Client: My target is a phage tail terminator family protein from Eubacteriales, possibly a single domain of it. The site spans strands and loops, mixing hydrophobic and charged residues.

The target sequence: MKIDSGTIISLITKILKQNFPECYIYKDKKIQGLKKPCFFVFKLNSEQVKYNKDIFKQSLLVNIRYINDQGRTEFEDVDFKVQEILSCIDQDNFKLAPKNIKSEIIDDALQIFISYNIRILKEQETKSKMGGLNINGGVK

The starting minibinder: DDEIEKEYLEYIERNIEKLPEDEKKEVEEFLEEVPGKGFLRKFLRKFPKLLHFEDGSPLILAV

In silico complex, binder last:
């Protein structure tokens, strides 16, 4: 499986679009002409803890912001649904649950903060320094 | 590296009873056939979504 810094964010935005098809979804803070209702999905923080040379834990803090022109009447329902659909992700090649979810209203927006951990085992590096190919079953 | 694979094998053995019966049987058959070096990577290739920890984290084999 191929994983980079945007993989979990893209998975979250995909899940949000599936469950809120009426909402616009943004990953970039510099949006001109914002359309509503919408979600912003940001990576606030990431941390890596190395267990050994092959195994790492990635910790990710995500902020989801919901903005609506109709005031705060929808926030409770959106908050409950977002927390429900993201409390157990089982989609594509991922099955994960958050370490922590919390929400609050800040600046007239519903803001949800979610922590995820992923433990990554790196595939073994194929030896190819001298033009050797892994397809030949080279030895280490 | 061998020590890490032992730790994950022990984790699997401690938690195998928590699996649905059909998944448990598949894991038991795998454990009988695949001793030794490279176990963890072989396990994750066959069961890519199976290992989850109490903090909600999966173990993922990544390129």
């Amino acid at each position: 499986m191929k994983i980079d810094s945007g993989t979990i964010i893209s998975l979250i935005t995909k899940i949000l679009k599936q469950n809120f098809p009426e909402c616009y979804i943004y990953k970039d803070k510099k949006i001109q002409g914002l359309k509503k209702p919408c979600f912003f999905v940001f990576k606030l923080n990431s941390e890596q803890v190395k267990y050994n040379k092959d195994i790492f834990k990635q910790s990710l803090l995500v902020n989801i912001r919901y903005i609506n022109d109709q005031g705060r009447t929808e926030f409770e329902d959106v908050d409950f649904k977002v927390q429900e659909i993201l409390s157990c992700i089982d989609q594509d090649n991922f099955k994960l649950a958050p370490k922590n979810i919390k929400s609050e209203i800040i600046d007239d927006a519903l803001q949800i903060f979610i922590s995820y951990n992923i433990r990554i085992l790196k595939e073994q590096e194929t030896k190819s320094k001298m033009g050797g190919l892994n397809i030949n079953g080279g030895v280490k | 590296d061998d020590e890490i694979e032992k730790e994950y094998l022990e984790y699997i053995e401690r938690n195998i009873e928590k699996l649905p019966e059909d998944e448990k049987k598949e894991v038991e058959e795998f454990l009988e056939e695949v001793p030794g070096k490279g176990f963890l990577r072989k396990f994750l290739r066959k069961f890519p979504k199976l290992l989850h920890f109490e903090d909600g984290s999966p173990l993922i084999l990544a390129v």

Consultant: All structures and binding effects here are inferred by computation, not observed. The binder's C-terminal strand pairs with the target backbone at Arg119 and Leu121, while the preceding loop runs past target Lys95 and Ala97.

Client: Is the p.His52Trp, p.Phe53Asp, p.Leu61Asp variant predicted to bind more strongly?

Consultant: No, it appears weaker, and the model cannot place it reliably. Originally, binder His52, Phe53 and Leu61 rest against target Lys95, Arg119 and Leu121, respectively. Replacing hydrophobic groups with charges may hurt, but no substitution is isolated. The start remains the running best.

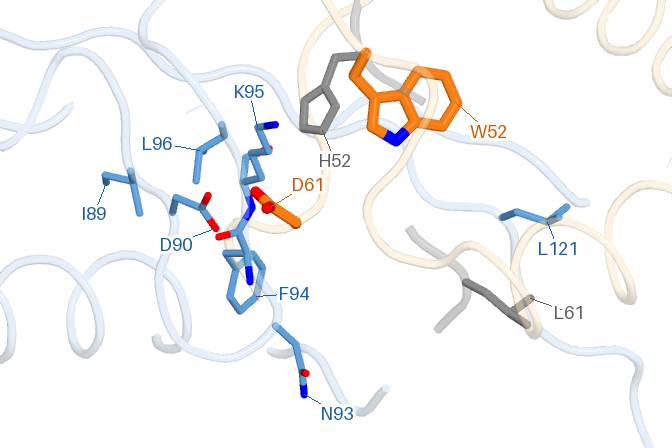
p.Leu61Asp and p.His52Trp laid onto the earlier pose near target Lys95 and Leu121, with old side chains gray, new ones orange and target residues blue. Here and below, any dashes link polar atoms that lie close in one sampled model; some don't hold up in repeat predictions, and the text doesn't count them.

Client: Does binding get worse or better with p.His52Phe alone?

Consultant: Far worse, the prediction says, so it is dropped. Phenylalanine cannot reproduce histidine's hydrogen bond to the target Lys95 backbone, though without a dependable bound structure that explanation is tentative.

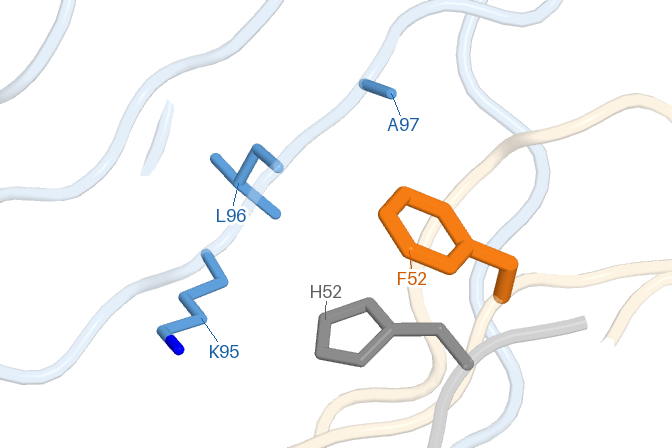
p.His52Phe beside target Lys95, Leu96 and Ala97.

Client: Should p.Tyr11Val, p.Pro35Met and p.His52Phe together be avoided?

Consultant: No, they boost predicted binding and give the new running best. Binder Phe52 lies against target Lys95 and Leu96, exchanging a hydrogen bond for nonpolar contact. Binder positions 11 and 35 make no lasting target contact before or after, so the contacts don't explain why phenylalanine fares differently here.

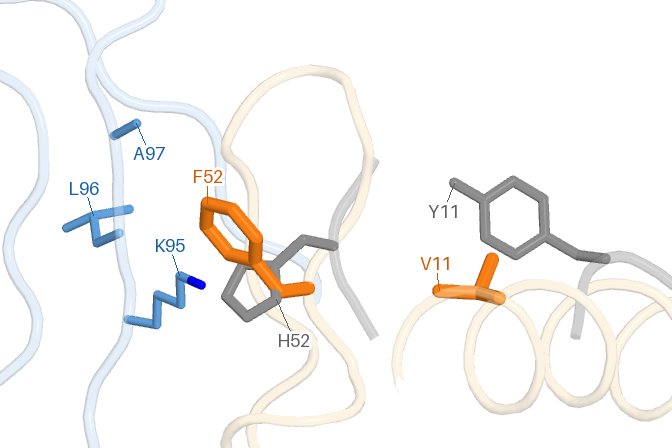
p.His52Phe and p.Tyr11Val, with target Lys95, Leu96 and Ala97.

Client: In the model, do p.Arg45Tyr and p.Pro58Asp tighten or loosen the complex?

Consultant: They loosen the modelled complex greatly, leaving its arrangement uncertain, and are discarded. Binder Arg45 had a salt bridge to target Glu123, and binder Pro58 nestled against target Leu96 and Ile118. Aspartate probably suits that hydrophobic patch poorly, but either substitution could be responsible.

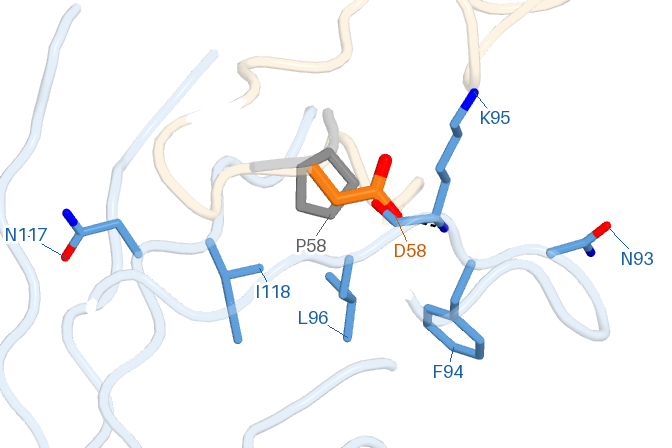
p.Pro58Asp near target Leu96 and Ile118.

Client: Should I expect p.Leu40Gln with p.Arg45Glu to boost binding?

Consultant: No, expect little change, so the running best stands. These helix positions lose their contacts with target Leu121 and Glu123, while hydrogen bonds appear elsewhere, to target Gln91 and Asn117. Binder Arg45 thus seems replaceable, which casts suspicion on p.Pro58Asp in the previous trial.

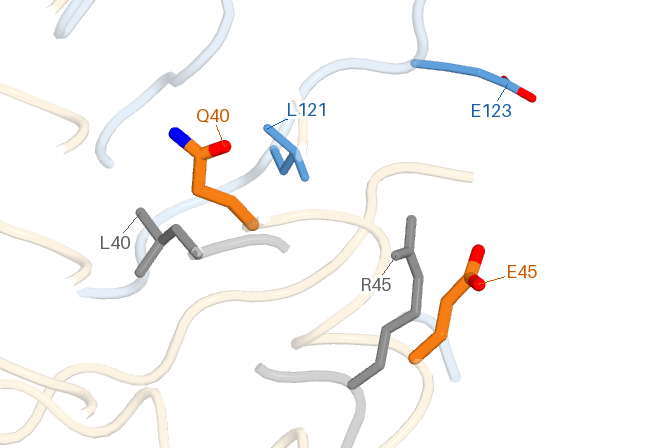
p.Leu40Gln and p.Arg45Glu with target Leu121 and Glu123.

Client: Does p.Asp55Glu push affinity up or down?

Consultant: Sharply down in the prediction, with no reliable placement, so aspartate stays. Binder Asp55 forms a salt bridge with target Arg119. Glutamate keeps the charge but adds a methylene, suggesting that this loop needs a precise reach.

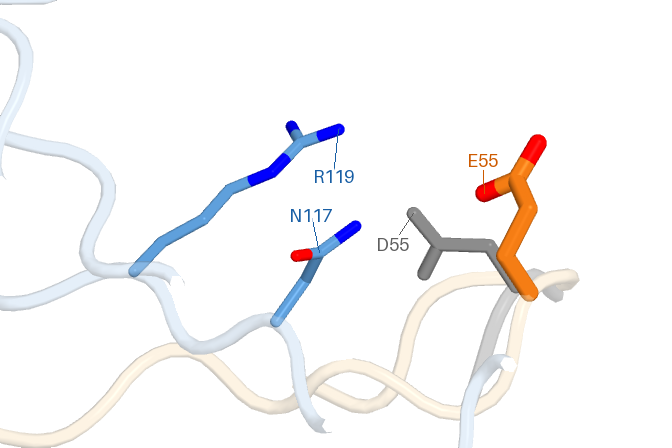
p.Asp55Glu beside target Asn117 and Arg119.

Client: Is the p.Arg41Val variant predicted to bind more strongly?

Consultant: Yes, it appears to, and it becomes the running best. Arginine formed a salt bridge with target Asp54, hydrogen-bonded to the Lys122 backbone and touched Leu121 and Gln124. Valine keeps only the nonpolar Leu121 contact, but binder Tyr8, Lys49 and Asp55 gain hydrogen bonds. Perhaps the smaller residue lets the rest settle better.

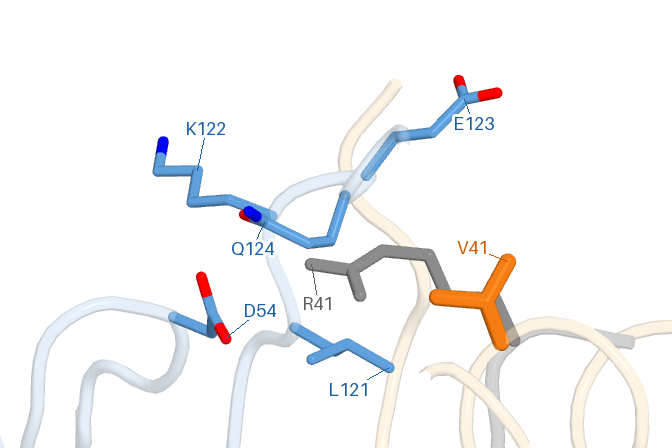
p.Arg41Val near target Asp54, Leu121 and Lys122.

Client: Does binding get worse or better with the reversal p.Phe52His?

Consultant: Worse, by prediction, so phenylalanine is retained. Histidine still touches target Lys95 but loses Leu96, and the loop's hydrogen bonds to target Gln91 and Asn117 disappear. This trial isolates a benefit of binder Phe52 in this background, despite its failure in the starting one.

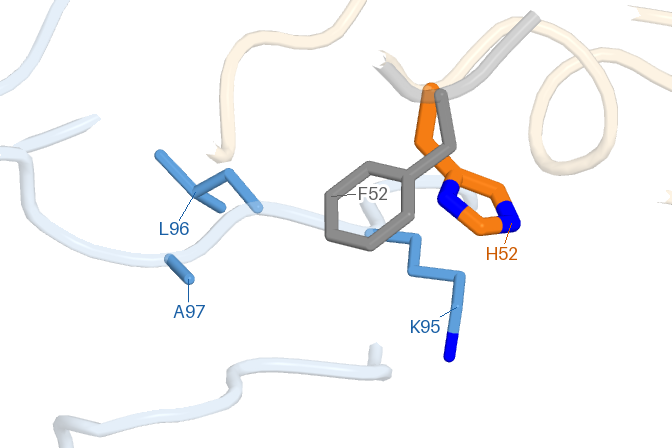
p.Phe52His beside target Lys95, Leu96 and Ala97.

Client: Should I avoid p.Ile60Val with p.Ala62Val?

Consultant: No, computed binding improves, and both join the running best. Binder Val60 gives up target Phe94 but keeps Ile3 and its backbone pairing. Binder Val62 adds contact with target Ile120 and a backbone hydrogen bond to Glu123, although the binder's first helix loses some contacts. Valine's preference for strands may help, but neither substitution can be credited alone.

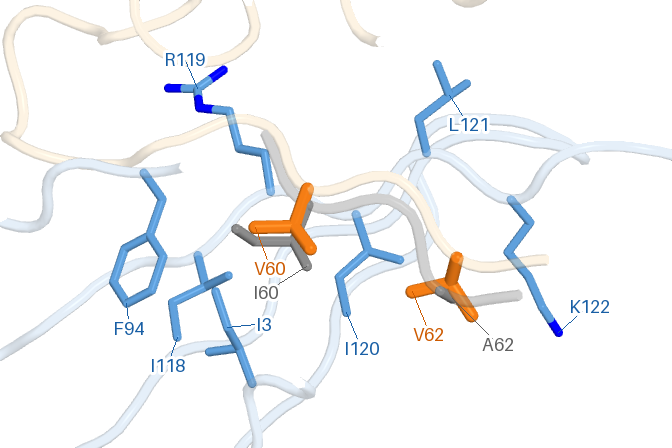
p.Ile60Val and p.Ala62Val with target Ile3, Phe94 and Ile120.

Client: Does p.Ser57His tighten or loosen the modelled complex?

Consultant: It loosens it drastically in the model, leaving no trustworthy arrangement, and is rejected. Binder Ser57 fits against target Asn117 and Arg119, hydrogen-bonding to the latter. A ring is probably too bulky to replace that small hydroxyl.

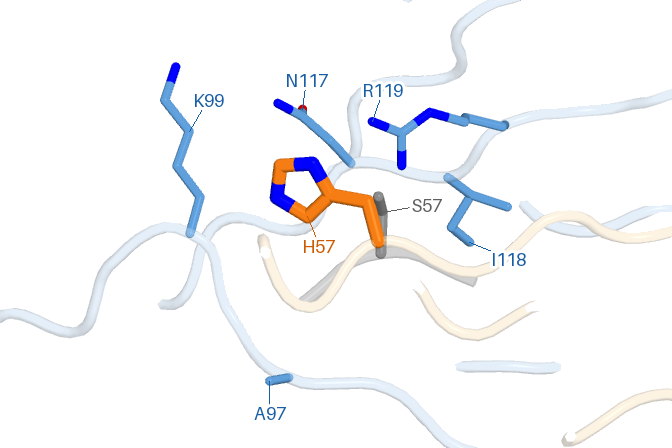
p.Ser57His near target Asn117 and Arg119.

Client: Should I expect a boost from p.Val41Arg?

Consultant: No, expect about the same binding, so valine stays. Arginine makes salt bridges with target Asp54 and Glu123 and regains the Lys122 backbone bond. The cost of desolvating and immobilizing it may offset those gains. Valine's earlier advantage seems to depend on the background.

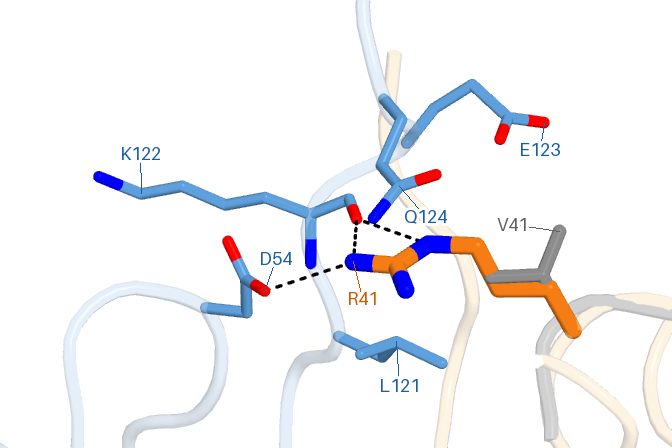
p.Val41Arg with target Asp54, Lys122 and Glu123.

Client: What is your view on p.Lys49Tyr: affinity up or down?

Consultant: Predicted affinity goes far down, so lysine is kept. Binder Lys49 pairs with target Asp90, hydrogen-bonds to the Gln91 backbone and stretches along Asn93, Phe94 and Lys95. Tyrosine retains only Asn93, presumably because it lacks the charge and flexibility.

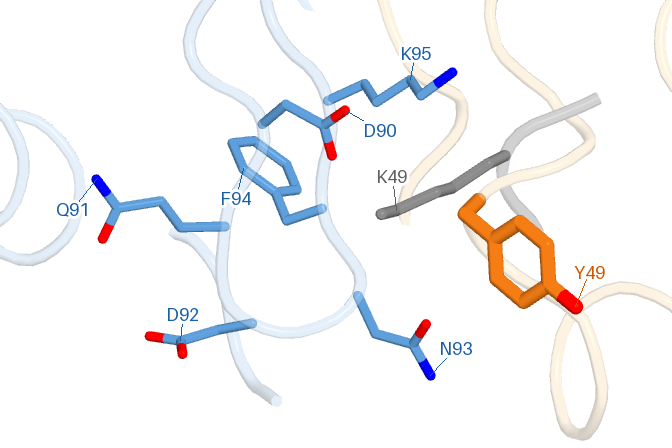
p.Lys49Tyr near target Asp90, Gln91 and Asn93.

Client: Is p.Lys37Gly predicted to strengthen binding?

Consultant: No, it appears comparable and is not carried forward. Neither residue at this binder loop position consistently reaches the target, which fits a neutral result.

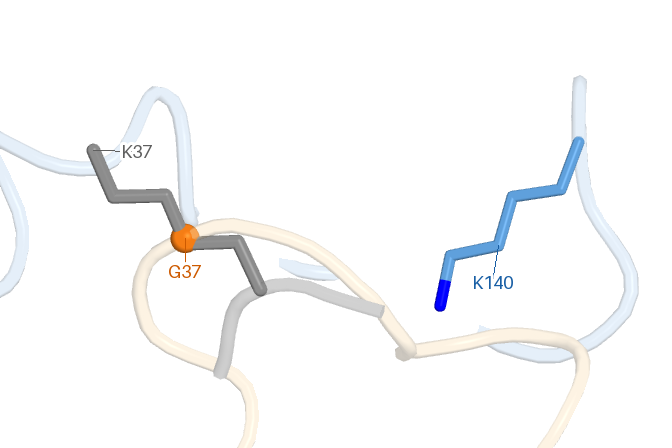
p.Lys37Gly with target Lys140.

Client: Is binding worse or better with p.Phe39Trp plus p.Val41Arg?

Consultant: Most likely neither, according to the model, and the running best holds. Neither aromatic residue at binder position 39 engages the target steadily. Binder Arg41 recovers its links to target Asp54 and Lys122, again without evident benefit.

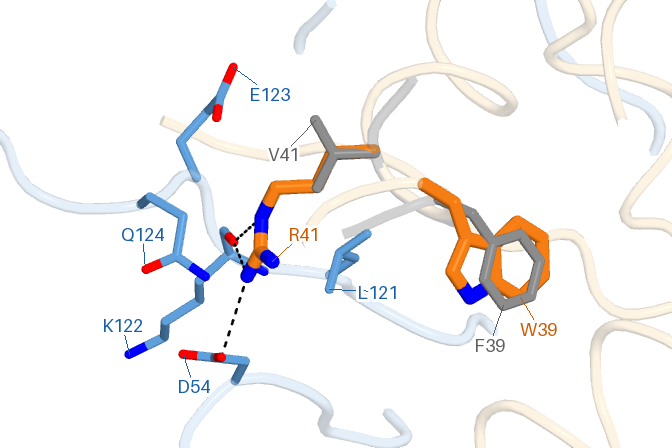
p.Val41Arg and p.Phe39Trp, with target Asp54, Leu121 and Lys122.

Client: Should the combination of p.Phe53Lys, p.Gly56Pro and p.Val60Ile be avoided?

Consultant: Yes, predicted binding drops steeply, with no credible bound structure, so it is set aside. Binder Phe53 lay against target Arg119, which lysine could repel. Binder Gly56 shared a backbone hydrogen bond with target Ala97, and proline, rigid and lacking an amide hydrogen, could disrupt it. Isoleucine was tolerated at binder position 60 earlier, making it less suspect, though nothing is isolated.

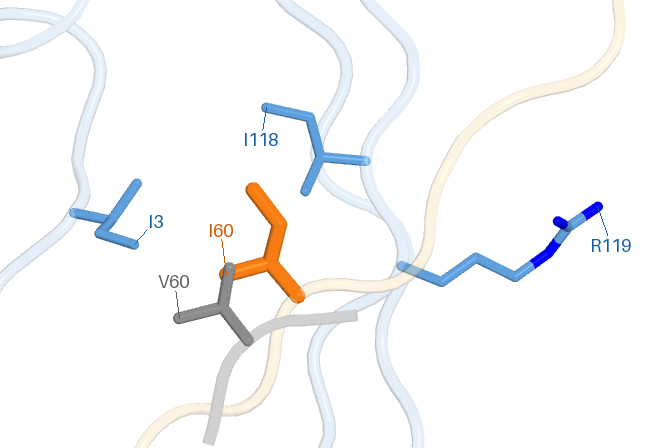
p.Val60Ile near target Ile3, Ile118 and Arg119.

Client: Do p.Lys37Glu and p.Val41Arg tighten or loosen the complex?

Consultant: Neither; modelled binding is about the same, and they are not adopted. Binder position 37 still makes no stable contact with its charge reversed, while binder Arg41 again forms salt bridges with target Asp54 and Glu123.

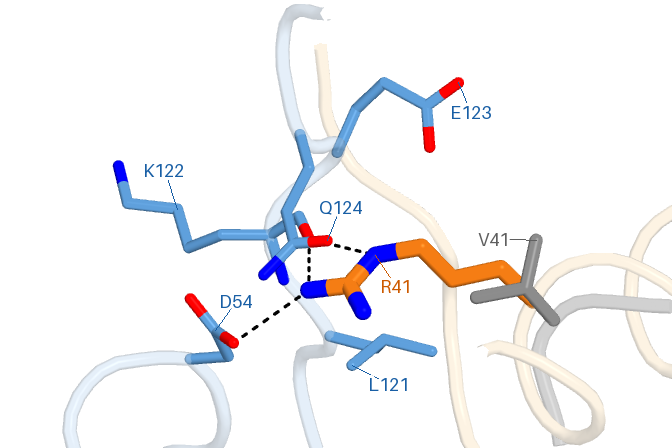
p.Val41Arg beside target Asp54, Leu121 and Glu123.

Client: Which design is best overall?

Consultant: The one carrying p.Tyr11Val, p.Pro35Met, p.Arg41Val, p.His52Phe, p.Ile60Val and p.Ala62Val. It is predicted to bind far better than the start, with a confidently modelled interface.

Its sequence: DDEIEKEYLEVIERNIEKLPEDEKKEVEEFLEEVMGKGFLVKFLRKFPKLLFFEDGSPLVLVV

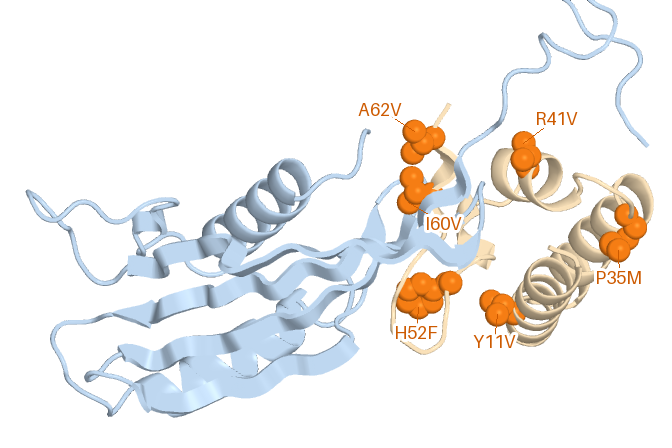
The whole final complex, target pale blue and binder pale orange, with side chains that differ from the start as orange spheres.

Client: What does this target want from a binder?

Consultant: The predictions favor a strand paired with the target backbone at Arg119, Leu121 and Glu123, with compact hydrophobic residues, binder Val60 and Val62, meeting target Ile3 and Ile120.

In the preceding loop, they favor a flexible positive charge at binder position 49 for target Asp90, and the short polar side chains of binder Asp55 and Ser57 for target Asn117 and Arg119. Binder Phe52 helps against target Leu96, but only in some backgrounds. Binder Phe53, Gly56, Pro58 and Leu61 look worth preserving, although that evidence comes from combined substitutions.

The helix facing target Leu121 and Glu123 is more forgiving: valine suffices at binder position 41, where added salt bridges bring no predicted gain. Above all, the predictions argue against lengthening binder Asp55, putting a ring in place of Ser57 or Lys49, or introducing charges at the hydrophobic contacts of the loop and strand.